The surface covered by this nanobody is a patch of helices and loops drawn from both ends of its target, the ribonuclease P protein component of Onion yellows phytoplasma. Leucines, valines and phenylalanines lie among polar side chains, beside a tail that ends in lysine. Every structure and outcome described here is computed, and none has been measured.

Target sequence: MWNLYFLKLLIDVLNIKVKNFRIIKKMKRKYILKKESEITPVFKSKKRYGNSLFIIYYVKQTAFPHFKFALSVGKKYGKAHERNLIKRRLRAIIRSVSPCLNPKMFFVIVIKAQAKNLTFQQLKTFFLQFATKTRILLSNK

Starting nanobody: QLQLVESGGGLVQAGGSMRLSCAASRNTDRWSMGWHRQAPGKQRELVAKIWVRLIGYADSVKGRFTISRDNTKNTVYLQMNSLKVEDTAVYYCAAADIANMKLYWGQGTQVTVSS

The two are predicted to dock like this:
């Protein structure tokens, strides 16, 4: 169930996080899964959660002191500029909540065509829901 | 299905202090918890929020209010210092179950700051 108060609550959380933490642009290359040796275990784990919008594949790891991720969007999603836009939006979302992400996780987000019509806030909400369900998002403990 | 019970409201003199509590009926370790307030004739506004490693405040209360949480008691607190008349409002505890996209509100507790 999703309503205006829930959206405002979620938006306010993310805005407050920005004000209370110094978000720096440190999470570029070192947080990106690029090597086949890093990506293959994520898919081989068979751990995934998803729907018609995205599928997140994930695996626990101890080789690195921080999380890594990759974004995958197929050509069926849309034109190049549309694929770049959704990738840019998801990177911004992940960066904005990076202090809350489990450093022991590698994950790959496979973006499906139905995600094309989501607003930025809807995209953020669904990412956070999926991250919570997969334990990519840390708990308060 | 979550019940939130606020306590600690009442009447206080300007410049005074008050502590609100919000007890949750179950574990909220993976939930976003916060306080909102609504003054007469105004829209409900966020006051403070605690989620994972992040704590945030509305600009109007920053430096005066402190949110904290005791996970062993499933309770969230709002310590309000240096209270002003404009802090007068009904204060609501809010809990967001992000995984299931559900939002829960407490019944509210009145805080009245007299000059």
């Amino acid at each position: 169930m999703w309503n205006l108060y829930f959206l405002k609550l979620l938006i306010d959380v993310l805005n407050i996080k920005v004000k209370n933490f110094r978000i720096i642009k440190k999470m570029k290359r070192k947080y990106i899964l690029k090597k086949e040796s890093e990506i293959t275990p994520v898919f081989k784990s068979k751990k995934r959660y998803g729907n018609s919008l995205f599928i997140i594949y994930y695996v626990k790891q101890t080789a690195f002191p921080h999380f890594k991720f990759a974004l995958s969007v197929g050509k069926k999603y849309g034109k190049a500029h549309e694929r770049n836009l959704i990738k840019r939006r998801l990177r911004a979302i992940i960066r904005s909540v990076s202090p809350c992400l489990n450093p022991k996780m590698f994950f790959v987000i496979v973006i499906k065509a139905q995600a094309k019509n989501l607003t930025f806030q809807q995209l953020k909400t669904f990412f956070l829901q999926f991250a919570t369900k997969t334990r990519i998002l840390l708990s308060n403990k | 299905q979550l019940q939130l019970v606020e306590s600690g409201g009442g009447l206080v003199q300007a410049g005074g202090s008050m502590r609100l509590s919000c007890a949750a009926s179950r574990n909220t370790d993976r939930w976003s918890m916060g306080w909102h307030r609504q003054a007469p004739g105004k829209q409900r506004e966020l006051v403070a929020k605690i989620w994972v490693r992040l704590i945030g405040y509305a600009d109007s209360v920053k430096g005066r209010f402190t949110i904290s949480r005791d996970n062993t008691k499933n309770t969230v607190y709002l310590q309000m210092n240096s209270l002003k008349v404009e802090d007068t409002a009904v204060y609501y505890c809010a809990a967001a179950d992000i995984a299931n996209m559900k939002l829960y509100w407490g019944q509210g507790t009145q805080v009245t700051v007299s000059s």

Residues are numbered sequentially along each chain, without an antibody numbering scheme. Each step makes one replacement in the baseline, the best design so far.

Ala99Glu, in the binder's CDR3, comes out far behind in the prediction. Alanine rests against target Thr132 and Lys133 while its backbone hydrogen-bonds to Gln129. The glutamate variant yields no reliable complex, so the cause can only be inferred: a long, charged side chain may not fit so close to the helix, even with a lysine nearby.

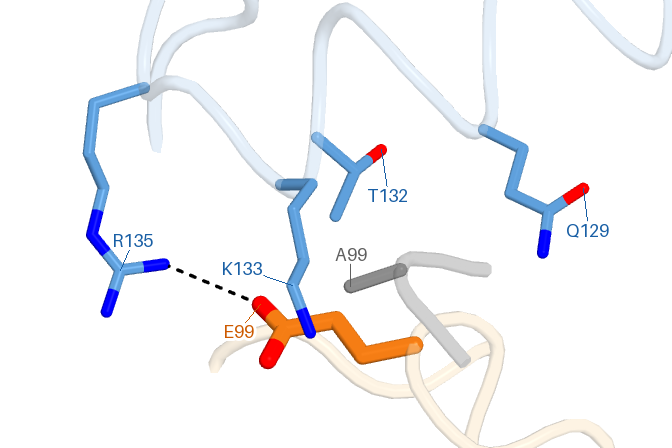
Ala99Glu near target Gln129, Thr132, Lys133 and Arg135, with the old side chain gray, the new one orange and target residues blue. These views use one predicted model apiece and draw its polar contacts as dashes; the text follows the consensus of the predictions, so the two can differ.

With Ala99Ser, the modelled interaction gets weaker. Serine adds only a hydroxyl, yet the binder again cannot be placed with confidence. The spot against target Thr132 and Lys133 may suit a methyl group better than a polar one that must shed water.

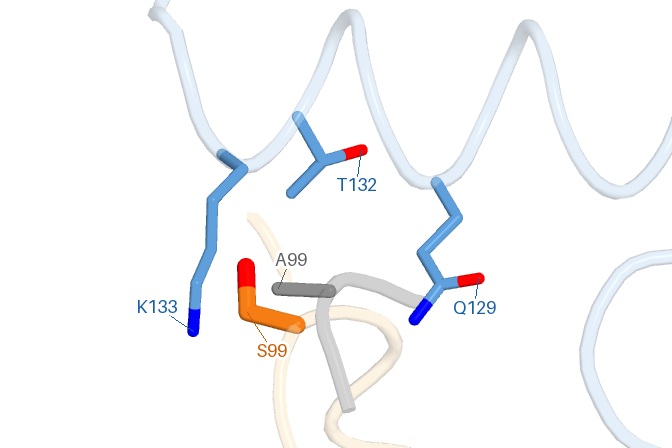
Ala99Ser beside target Gln129, Thr132 and Lys133.

Gly56Trp, in CDR2, falls behind in the prediction. Glycine only grazes target Ile16 and Asn20, and no dependable pose emerges for tryptophan. Its rigid double ring may be hard to accommodate, though there are no contacts to confirm this.

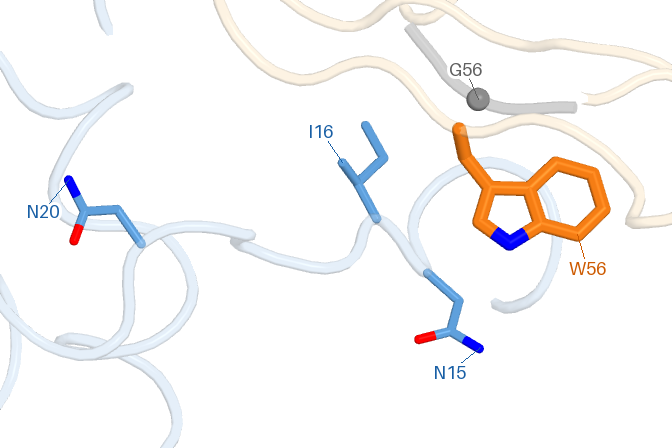
Gly56Trp with target Asn15, Ile16 and Asn20.

Trp51Phe, also in CDR2, strengthens the modelled interaction and is carried forward. Both rings lie against target Leu128 and Leu137, so the partners alone do not explain the gain. The smaller, wholly nonpolar ring plausibly settles better among the leucines. Elsewhere, binder Met101 gains contact with target Phe126, while binder Ala99 loses Thr132.

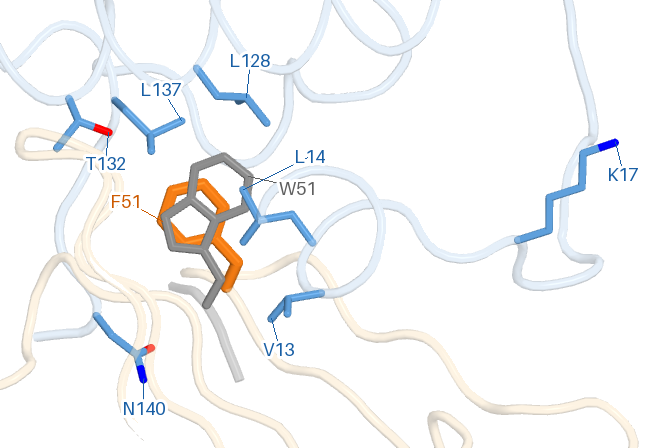
Trp51Phe among target residues including Leu14, Leu128, Thr132 and Leu137.

Ile98Tyr, in CDR3, comes out ahead in the prediction and joins Phe51 in the baseline. Isoleucine touches target Leu14, Leu128 and Gln129, whereas tyrosine lies against Thr125 and Leu128. Its broad ring may cover that turn of helix more effectively. Its neighbours also gain, with binder Ala99 recovering target Thr132 and binder Met101 meeting Thr125.

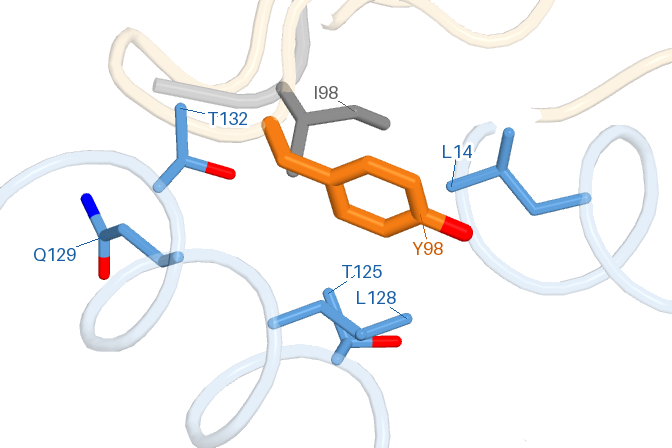
Ile98Tyr with target Leu14, Thr125, Leu128 and Gln129.

The CDR2 replacement Lys49His weakens the modelled interaction. Lysine leans on target Leu14; histidine instead touches Val13 and Ile16 and hydrogen-bonds to the Val13 backbone. Binder Tyr98 meanwhile loses target Thr125, and binder Leu54 loses Val97, which suggests that the local gains are paid for elsewhere.

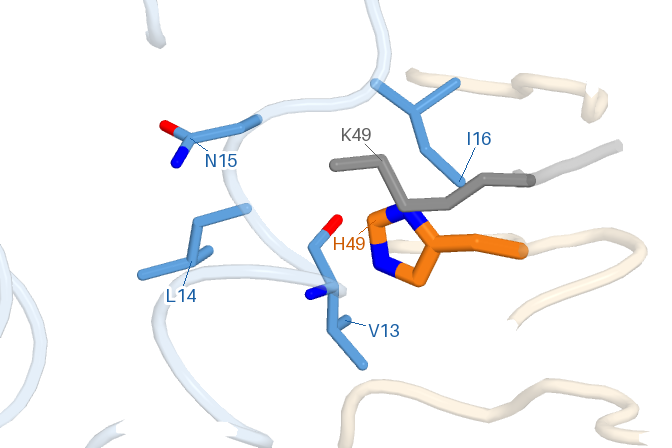
Lys49His beside target Val13, Leu14 and Ile16.

Phe51Glu leaves the design far behind in the prediction. The ring that met target Leu128 and Leu137 is gone, and no trustworthy pose remains. Burying a carboxylate among leucines is costly, and this is the likely reason.

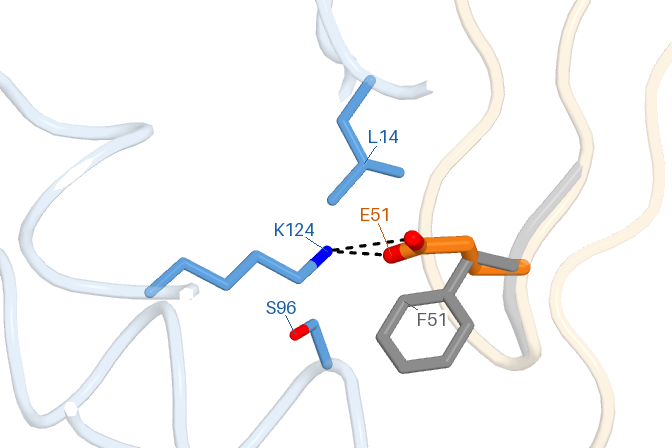
Phe51Glu with target Leu14, Ser96 and Lys124, the old binder laid onto the new pose.

With Gly56Leu, the modelled interaction is weaker. Leucine reaches target Asp12 and Ile16, where glycine only brushed Ile16, but binder Leu54 and Tyr98 lose target Val97 and Thr125 respectively. Making room for a branched side chain may unsettle the packing of other residues.

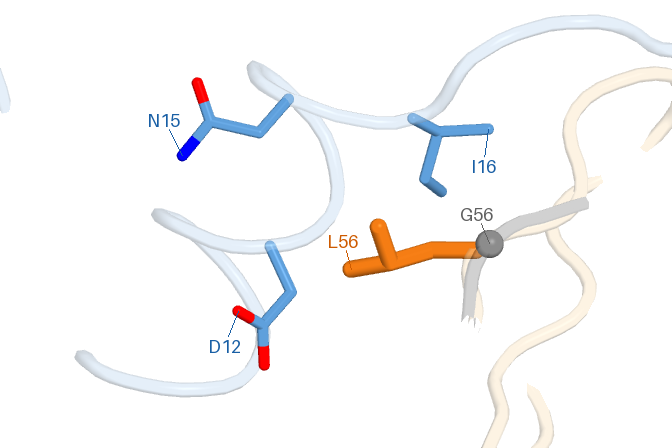
Gly56Leu near target Asp12, Asn15 and Ile16, with the old binder superimposed on the new pose.

Val52Met, in CDR2, comes out about level in the prediction, and valine stays. Either side chain meets target Cys100, Leu137 and Leu138. The pose shifts and CDR1 contacts rearrange, so this nonpolar patch appears to accept a longer chain without rewarding it.

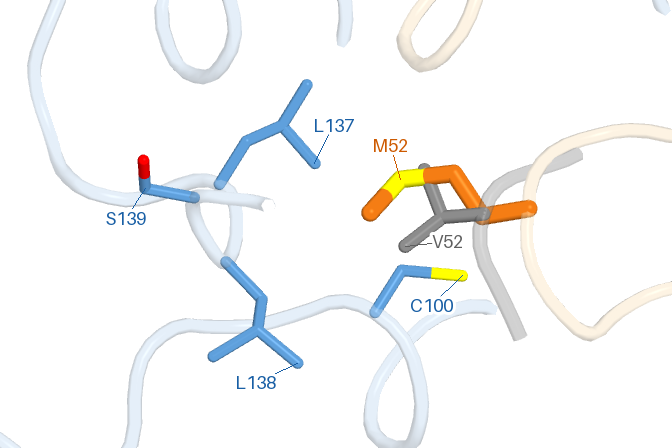
Val52Met against target Cys100, Leu137 and Leu138.

Met101Trp, in CDR3, makes the modelled interaction much weaker. Methionine lies against target Thr125, Phe126 and Gln129. Tryptophan keeps these, adds Trp2 and Leu7, and hydrogen-bonds to Gln129, while binder Leu103 loses target Phe6. The contacts do not account for so large a decline, though a rigid ring may fit less comfortably than a flexible chain.

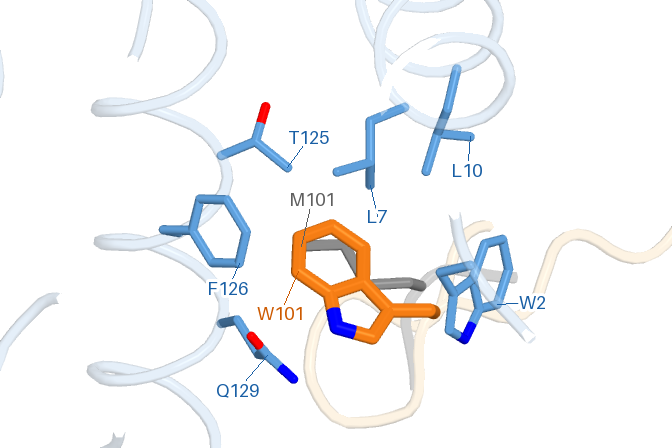
Met101Trp among target Trp2, Leu7, Thr125, Phe126 and Gln129.

Arg30Gly, in CDR1, leaves the prediction essentially unchanged and is not kept. Arginine touches target Thr132, Arg135 and Ser139 and hydrogen-bonds to the Leu137 backbone; glycine scarcely reaches Leu137. The loss may be offset by relief of repulsion from Arg135 and by new hydrogen bonds from binder Asp29 to the target's tail.

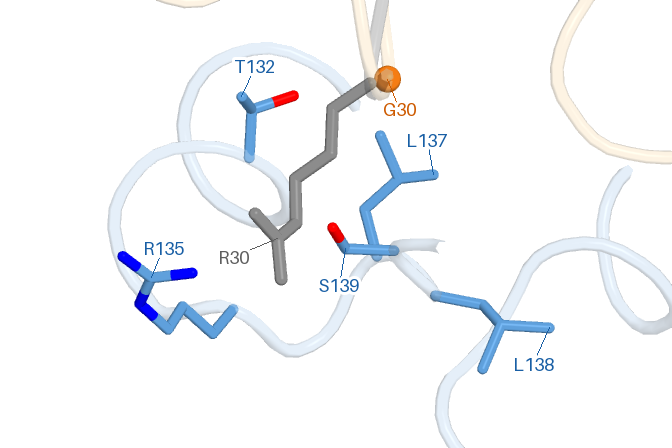
Arg30Gly with target Thr132, Arg135, Leu137 and Ser139.

Met101Tyr comes out far behind in the prediction. Tyrosine retains methionine's partners, adds target Trp2 and Phe6, and hydrogen-bonds to Gln129, but the pose moves and binder Tyr98 loses target Thr125. Together with the tryptophan result, this suggests that the site suits a slender, adaptable chain better than a large aromatic one.

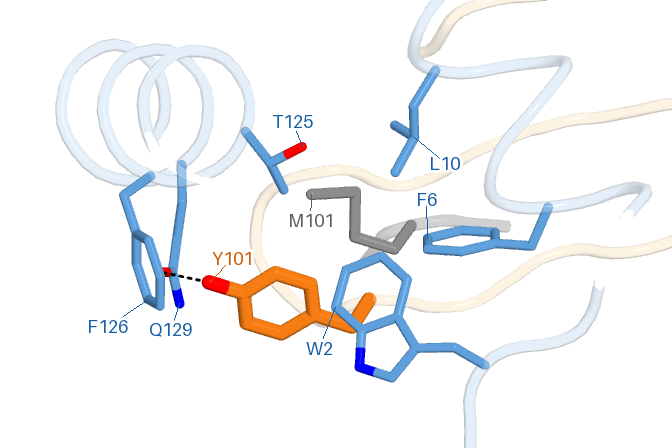
Met101Tyr among target Trp2, Phe6, Thr125, Phe126 and Gln129.

The modelled interaction gets weaker with Lys49Phe. The ring trades lysine's contact with target Leu14 for Asp12, Val13 and Ile16, and binder Tyr98 again parts from target Thr125. Histidine behaves similarly, so a ring here may draw the binder away from a better seating.

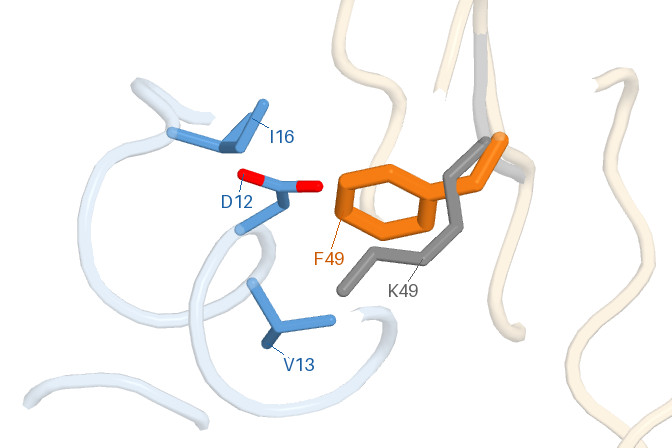
Lys49Phe beside target Asp12, Val13 and Ile16, the old binder overlaid on the new pose.

Arg30Asn roughly ties with the baseline in the prediction, and arginine remains. Asparagine only skims target Thr132, Leu137, Leu138 and Ser139, lacking both arginine's hydrogen bond and its like charge near Arg135. As with glycine, arginine's extensive contacts seem to bring little net benefit.

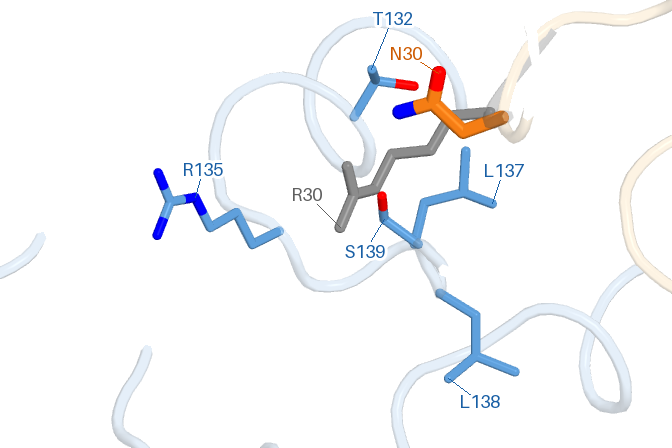
Arg30Asn with target Thr132, Arg135, Leu137 and Ser139.

With Gly56Met, the modelled interaction holds about steady, and glycine is retained. Methionine reaches target Lys17 in place of glycine's glancing contact with Ile16. Size alone therefore cannot explain the tryptophan and leucine results; an unbranched chain may find room that they cannot.

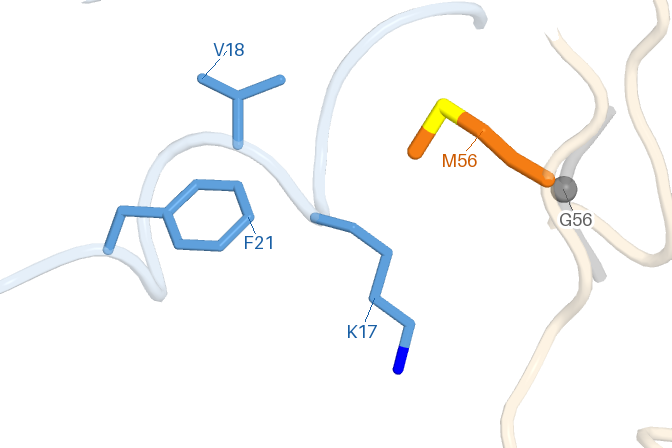
Gly56Met near target Lys17, Val18 and Phe21.

Ala99Ile falls behind in the prediction. The backbone hydrogen bond to target Gln129 survives, but packing against Thr132 and Lys133 is lost, and the pose shifts to bring binder Ser32 onto target Leu9 and Leu10. Charged, polar and nonpolar replacements all trail alanine, which points to limited space as their common problem.

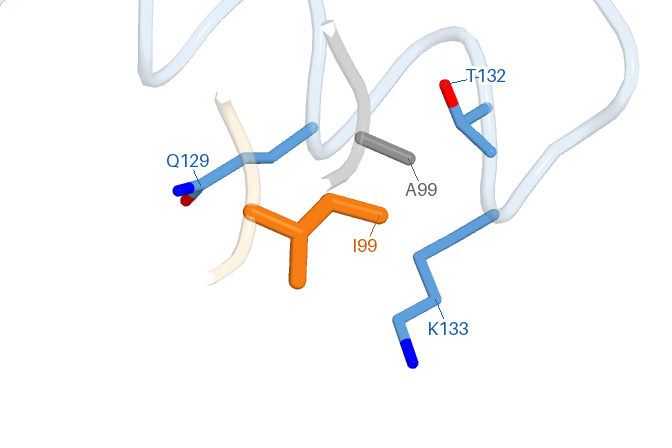
Ala99Ile beside target Gln129, Thr132 and Lys133.

Asn27Glu, in CDR1, makes the modelled interaction stronger and is kept. Asparagine hardly reaches target Lys141, whereas glutamate lies against it and forms a salt bridge. The added length and negative charge probably help secure the tail, where binder Thr28 gains a backbone hydrogen bond to target Asn140 and binder Asp29 a hydrogen bond to Ser139.

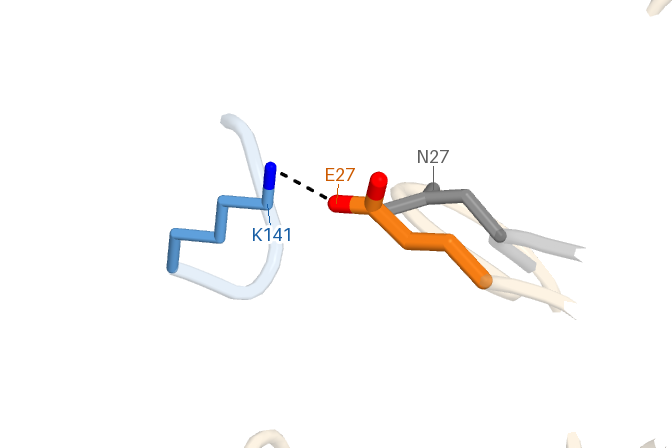
Asn27Glu with target Lys141.

The best design overall carries Trp51Phe, Ile98Tyr and Asn27Glu. It comes out far ahead of the starting nanobody in the prediction, and its interface is modelled with confidence.

Final nanobody: QLQLVESGGGLVQAGGSMRLSCAASRETDRWSMGWHRQAPGKQRELVAKIFVRLIGYADSVKGRFTISRDNTKNTVYLQMNSLKVEDTAVYYCAAADYANMKLYWGQGTQVTVSS

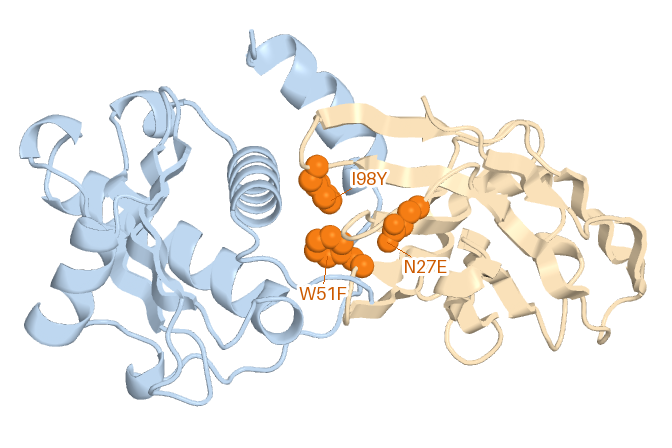
The final complex, with the target pale blue, the binder pale orange and the side chains of binder Glu27, Phe51 and Tyr98 as orange spheres.

Against this target, the predictions favor a nonpolar centre with a polar attachment to the tail. In CDR2, binder Phe51, Val52 and Leu54 cover the patch around target Cys100, Leu128, Leu137 and Leu138, with phenylalanine preferred to tryptophan at position 51. In CDR3, they favor tyrosine at 98, a small alanine at 99 and a flexible methionine at 101, set along the target helix from Thr125 to Lys133. In CDR1, glutamate at 27 pairs with target Lys141 while its neighbours hydrogen-bond to the tail. Binder position 30 tolerates glycine or asparagine, and positions 52 and 56 tolerate methionine, without gain.

The predictions disfavor glutamate at binder position 51, side chains larger than alanine at 99, large aromatics at 101, rings in place of Lys49, and leucine or tryptophan at 56. Several of these add local contacts and still fall behind, so a new contact is best judged together with what happens to the rest of the modelled interface.